The target is a phage tail assembly protein from Rhizobium.

Target sequence: MTEVVRLTLSKPVTHNEIAYSDLTFREATVGDFMAGDQFKGEISQNVAVLSAISDVPIPAFKKICAADYRRILDATKDILGNA

Starting nanobody, numbered sequentially along the chain: QVQLQESGGGLVQAGGSLRLSCAASGSIYSLLVGGWYRQAPGKEREFVAGIIKKGGTKYADSVKGRFTISRDNAKNTVYLQMNSLKPEDTAVYYCAVWVLEPVPGNPNRLRMKFYWGQGTQVTVSS

A model of the two together, with the target as the first chain:
């Protein structure tokens, strides 16, 4: 069974009339990290990686509040390839 | 802050071998991904190989079967074993890492950050 992390946003976000509240993050591959390499800036690079492993589009991910973003990083640290 | 120390480049005859090393030092919670890119004169920087902590790898098609990426998690070091080298492998090779590190000034928080090495020259003569 592939390890996943599920996280419910404290403040759901909406993009293109799709609401994002319950997110699922899968284990990251090298290819997922490569999605972030082409962006400039720490936040853009991080959002690109997390977007790739969650199927949450980057514009929606950018609307996630800072507190939820920190919760996502803490919850996903083990599946970002560092186990 | 994280610093990358690359080593192992140099001049080698076609068919020969080199082993590149990239040691990450500094305040590191975890080295998430280590990898190598290369840039030949007049060309764009291109991906060569990458490895995640659990050992999953990815290689550019041009190096599959000849190059092997590995890592030593205790030393936060990534290695690239380059065998059967060809003149077209001549390039500057850049270590690249994604790390999970403490936020400066707030060590109870972690951030994910990407770092480039300064590059090491690999020259393969015919």

All structures and outcomes here are computed predictions, judged at the binding interface, and none was measured.

With I51L/L100F in place, the starting nanobody was predicted to be about evenly matched, so it remained the reference, the best design so far. In CDR2, residue 51 only grazed the target's V30 as either isoleucine or leucine. In CDR3, L100 had rested against the target's K77, and the larger phenylalanine also reached L80 and N82. The binder's I52 picked up the target's A28 and F33 as well, but the extra contact brought the pair no clear advantage.

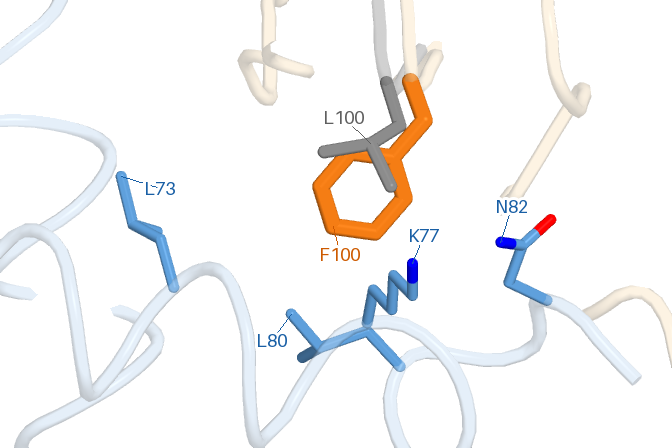
L100F beside the target's L73, K77, L80 and N82, with the old side chain in gray, the new one in orange and target residues in blue. Here and below, any dashes link polar atoms that lie close in one sampled model; the text counts only contacts that most of the models share.

With K53H, the binder was expected to bind less tightly, and the mutation was dropped. K53, in CDR2, had packed against the target's G81 and formed a backbone-to-backbone hydrogen bond with it. The mutant could not be placed on the target with confidence, so its contacts are unknown. Histidine has the same backbone atoms, but its stiff ring may have fitted less easily than a flexible lysine.

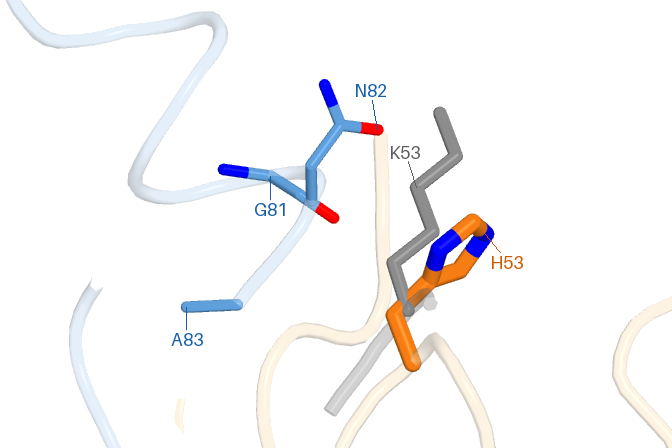
K53H near the target's G81, N82 and A83.

The L32A mutant, set against the reference, was an equivalent binder in the predictions and was not kept. In CDR1, the leucine had lain against the target's F33 and L80, whereas alanine reached only F33. That hydrophobic contact with L80 apparently contributed little.

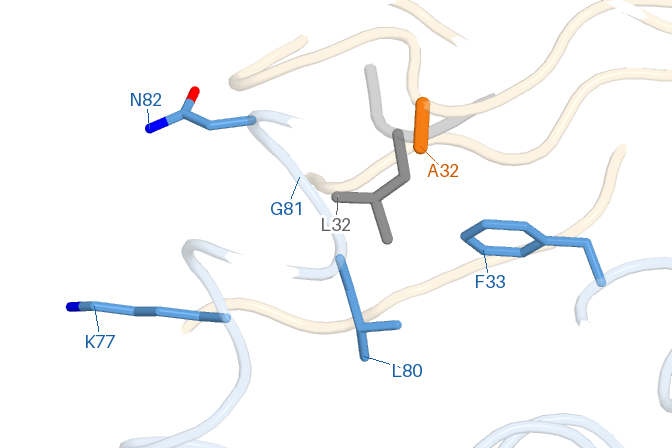
L32A with the target's F33, K77, L80, G81 and N82.

Versus the reference, I51Q was predicted to bind about equally well, and the isoleucine stayed. Glutamine brushed the target's V30 just as lightly, while the binder's K53 lost its packing against G81. Tolerance of a polar replacement suggests that the interface asked little of position 51.

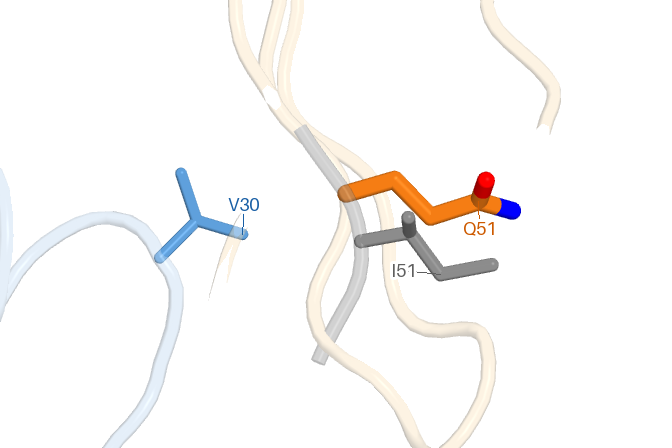
I51Q and the target's V30.

Once I52T was introduced, the reference was outperformed in the predictions, and this mutant took its place. In CDR2, isoleucine had packed only against the target's V30. Threonine kept that contact, added T29 and G81, and hydrogen-bonded to the backbone of G81. Elsewhere, the binder's W98 gained contact with the target's D37, and its K54 lost contact with A83. Threonine is branched like isoleucine but smaller, with a hydroxyl group, which plausibly suited a spot where a hydrophobic side chain sits near exposed backbone.

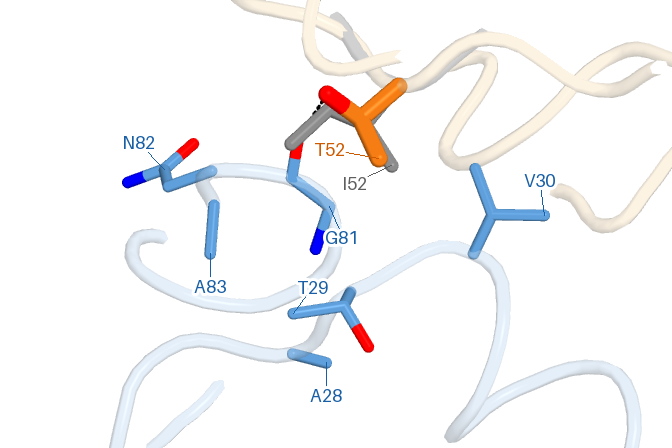
I52T among the target's A28, T29, V30, G81, N82 and A83.

With T52L/K58L, predicted binding was weaker, and neither mutation was retained. The mutant had no reliable modelled position on the target. Leucine at 52 removed the hydroxyl that could bond to the target's G81, and leucine at 58 replaced a CDR2 lysine that had packed against V30 and M34. Either change, or both, could have been responsible.

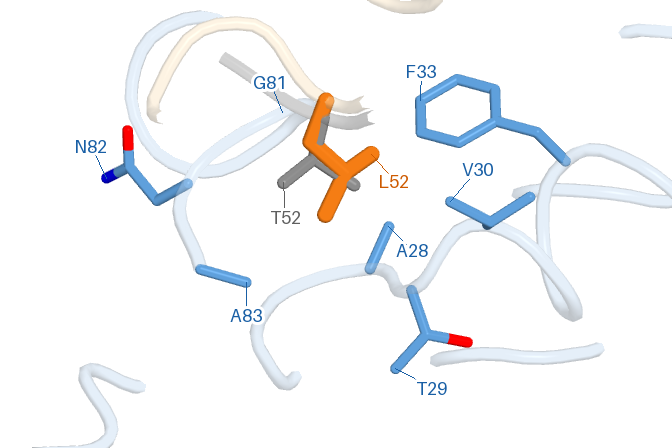
T52L with nearby target residues, including T29, V30, F33 and G81.

The T52I/L100F mutant was a weaker predicted binder than the reference and was set aside. Back as isoleucine, residue 52 touched only the target's V30, giving up T29, G81 and the hydrogen bond. F100 again extended from K77 to L80 and N82, while the binder's L32 lost its contact with L80. Since I52T had helped by itself, undoing it was the likeliest cause, and the phenylalanine did not make up the difference.

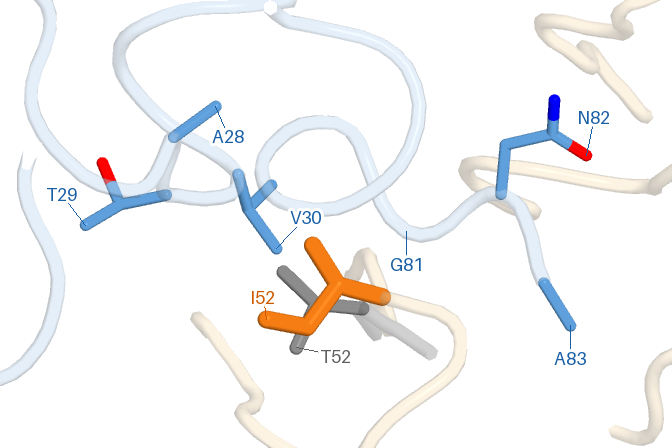
T52I near the target's A28, T29, V30, G81, N82 and A83.

Versus the reference, I51L/L110F was computed to bind worse, so it too was discarded. Residue 51 still only skimmed the target's V30. In CDR3, L110 had packed against the target's K77, and phenylalanine added L73. The binder's L32 and R111 also gained packing, against G81 and E42 respectively. These contacts do not explain the decline, but they show that touching more of the target need not improve a design.

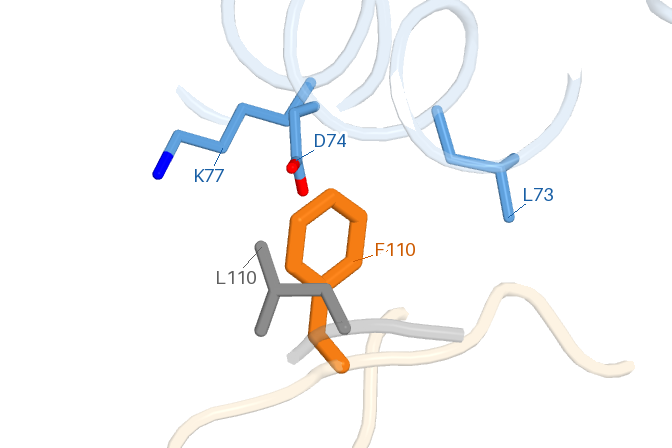
L110F beside the target's L73, D74 and K77.

When L100F/R109K went in, the reference was outperformed as a predicted binder, and both mutations were carried forward with I52T. F100 covered the target's K77 and L80, where leucine had reached only K77. Also in CDR3, R109 had held its positive charge close to the target's R70. Lysine still packed against R70 and was still positive, but the close approach of like charges was gone. The binder also gained backbone hydrogen bonds, from L110 to the target's R70 and from K54 to G81. Broader packing and eased repulsion may both have helped, although neither mutation was tested alone.

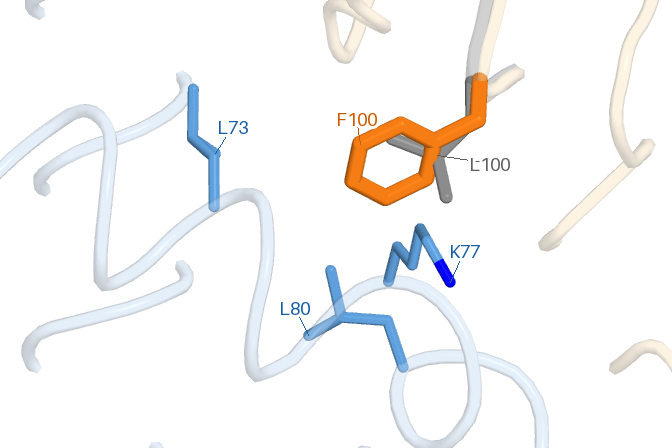
L100F against the target's L73, K77 and L80.

With K113N, the binder was expected to hold the target less tightly, and the lysine was kept. This CDR3 residue had packed against the target's E42, whereas the shorter, neutral asparagine made only glancing contact with E42 and N46. The binder's R111 gained packing against E42, but K54 lost its backbone bond to G81 and K109 its contact with R70. A long, positive side chain probably suited the acidic E42 better.

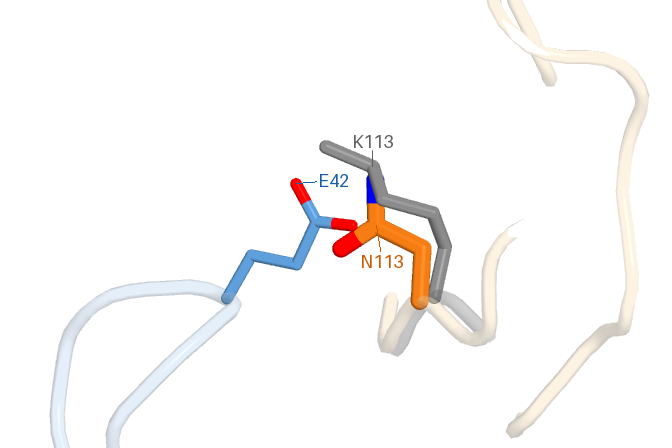
K113N and the target's E42.

The V33Y mutant, set against the reference, was a stronger predicted binder and became the new reference. In CDR1, valine had touched only the target's F33, while tyrosine spanned both F33 and V30. Around it, the binder's T52 gained packing against F33, and W98 formed a hydrogen bond to the F33 backbone and reached N46. Some contacts disappeared, including those of the binder's K58 with M34 and M112 with L80. The aromatic ring likely filled this hydrophobic patch more fully and helped settle the residues around it.

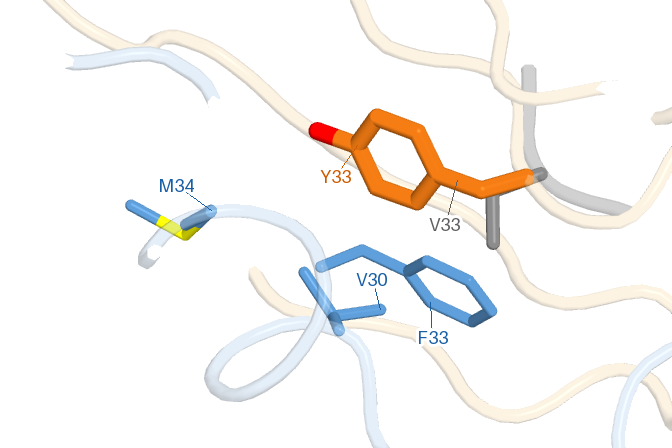
V33Y against the target's V30, F33 and M34.

Versus the reference, F100V was predicted to bind far worse and was rejected. Phenylalanine had lain across the target's K77 and L80, but valine made no lasting contact. The binder's K109 and K113 also came away from R70 and E42, and a salt bridge from R111 to E42 did not rescue the design. Valine was probably too short to reach a surface that both leucine and phenylalanine had touched.

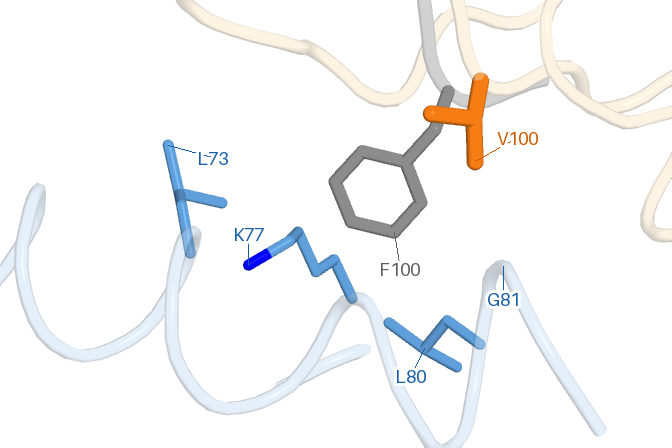
F100V with the target's L73, K77, L80 and G81.

Faced with Y29K/L110F, the reference remained by far the better predicted binder and was left unchanged. In CDR1, Y29 had hydrogen-bonded to the target's D78. Lysine found no stable contact, even though its charge might seem a good match for aspartate. F110 kept the backbone hydrogen bond to the target's R70 but lost the packing that leucine had made against K77, and the binder's K109 stopped packing against R70. With both sites disturbed, the loss could not be pinned on either mutation.

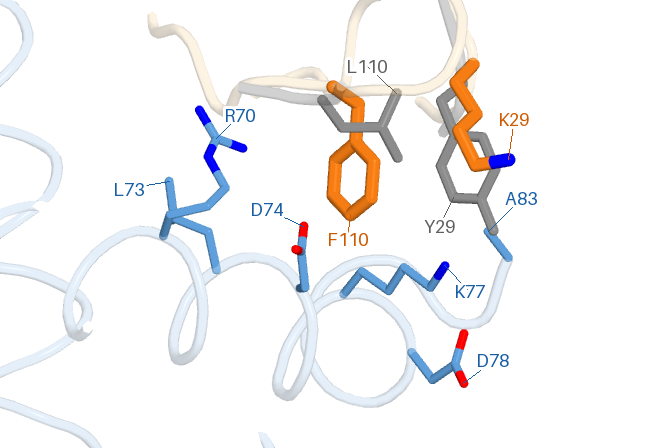
Y29K and L110F with nearby target residues, including R70, L73, K77 and D78.

With Y33N/L110I, the binder was expected to bind far less tightly, and both mutations were dropped. The small, polar asparagine touched the target's F33 but no longer V30. Contacts that had arrived with tyrosine went too: the packing of the binder's T52 against F33 and the hydrogen bond from W98 to its backbone. I110 preserved the backbone bond to the target's R70 but lost K77. The result fitted the earlier benefit of tyrosine at 33, though the isoleucine may have added to the damage.

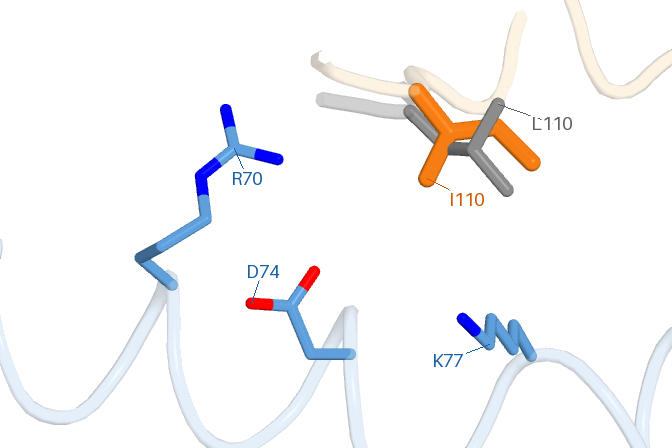
L110I near the target's R70, D74 and K77.

The K113A mutant, set against the reference, was a far weaker binder in the predictions and was not adopted. Alanine lost the lysine's packing against the target's E42 and made no consistent contact of its own, while the neighboring binder residue M112 lost touch with V49. As with asparagine, shortening and neutralizing this side chain was costly, though the two mutants could not separate the value of length from that of charge.

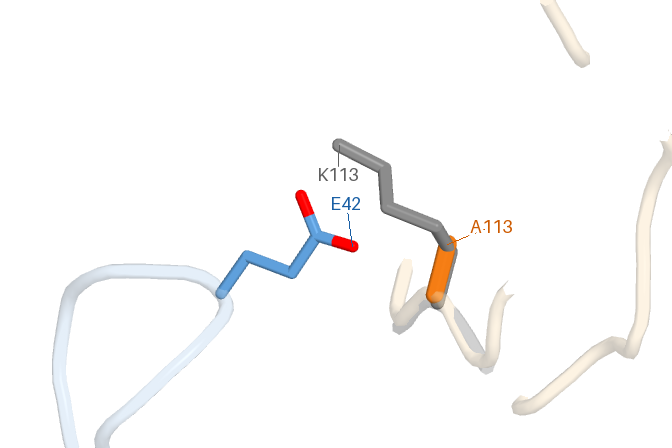
K113A and the target's E42.

Versus the reference, G56V was predicted to bind worse, so the glycine stayed. This CDR2 position had only marginal contact with the target's V30 before and after. The losses appeared in CDR3, where K109 no longer packed against the target's R70, nor L110 against K77. The local contacts offer no explanation, although glycine allows backbone shapes that valine resists, so the loop may have been strained.

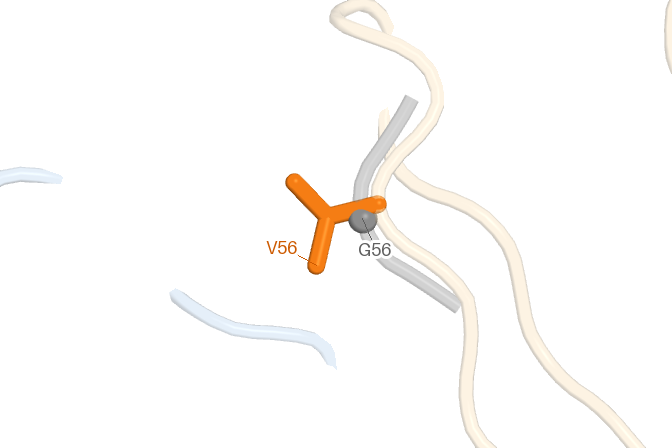
G56V, with no target residue close enough to be drawn.

The best design overall carried V33Y/I52T/L100F/R109K. It was predicted to bind far better than the starting nanobody, with moderate confidence in its modelled interface.

Final sequence: QVQLQESGGGLVQAGGSLRLSCAASGSIYSLLYGGWYRQAPGKEREFVAGITKKGGTKYADSVKGRFTISRDNAKNTVYLQMNSLKPEDTAVYYCAVWVFEPVPGNPNKLRMKFYWGQGTQVTVSS

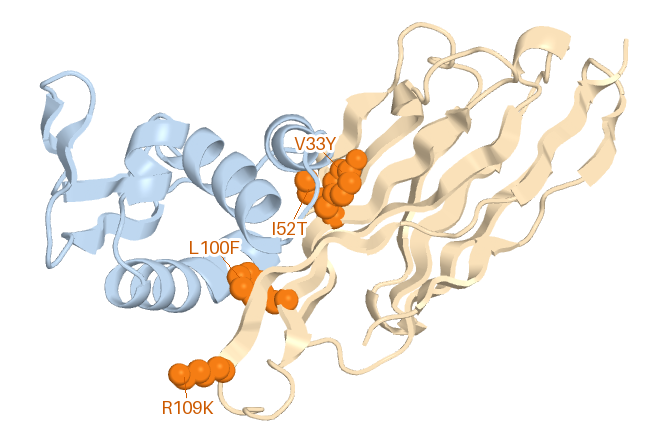
The final complex, with the target in pale blue, the binder in pale orange and the side chains that differ from the start as orange spheres.

For this target, the predictions favor aromatic side chains on two helical surfaces: tyrosine at binder position 33 against the target's V30 and F33, and a large residue such as phenylalanine at 100 across K77 and L80. At 52 they favor a small, polar threonine beside the target's T29, V30 and F33, although its hydrogen bond to G81 was not seen in the final model. They also favor keeping the binder's K113 against the target's E42, K53 against G81, and glycine at 56. With less certainty, because these positions changed only in pairs, they favor the binder's Y29 near D78, L110 near K77, and lysine over arginine at 109 beside R70.

The binder's W98 and M112, on the target's surface around N46 and V49, its Y37 and F114 at D37, and its F47 on V30 and M34 also carried the modelled interface, but were never varied. Positions 32 and 51 looked forgiving. The predictions argue against short side chains at 100 or 113, a larger hydrophobic residue at 52, histidine at 53 and, more tentatively, crowding positive charge against the target's R70.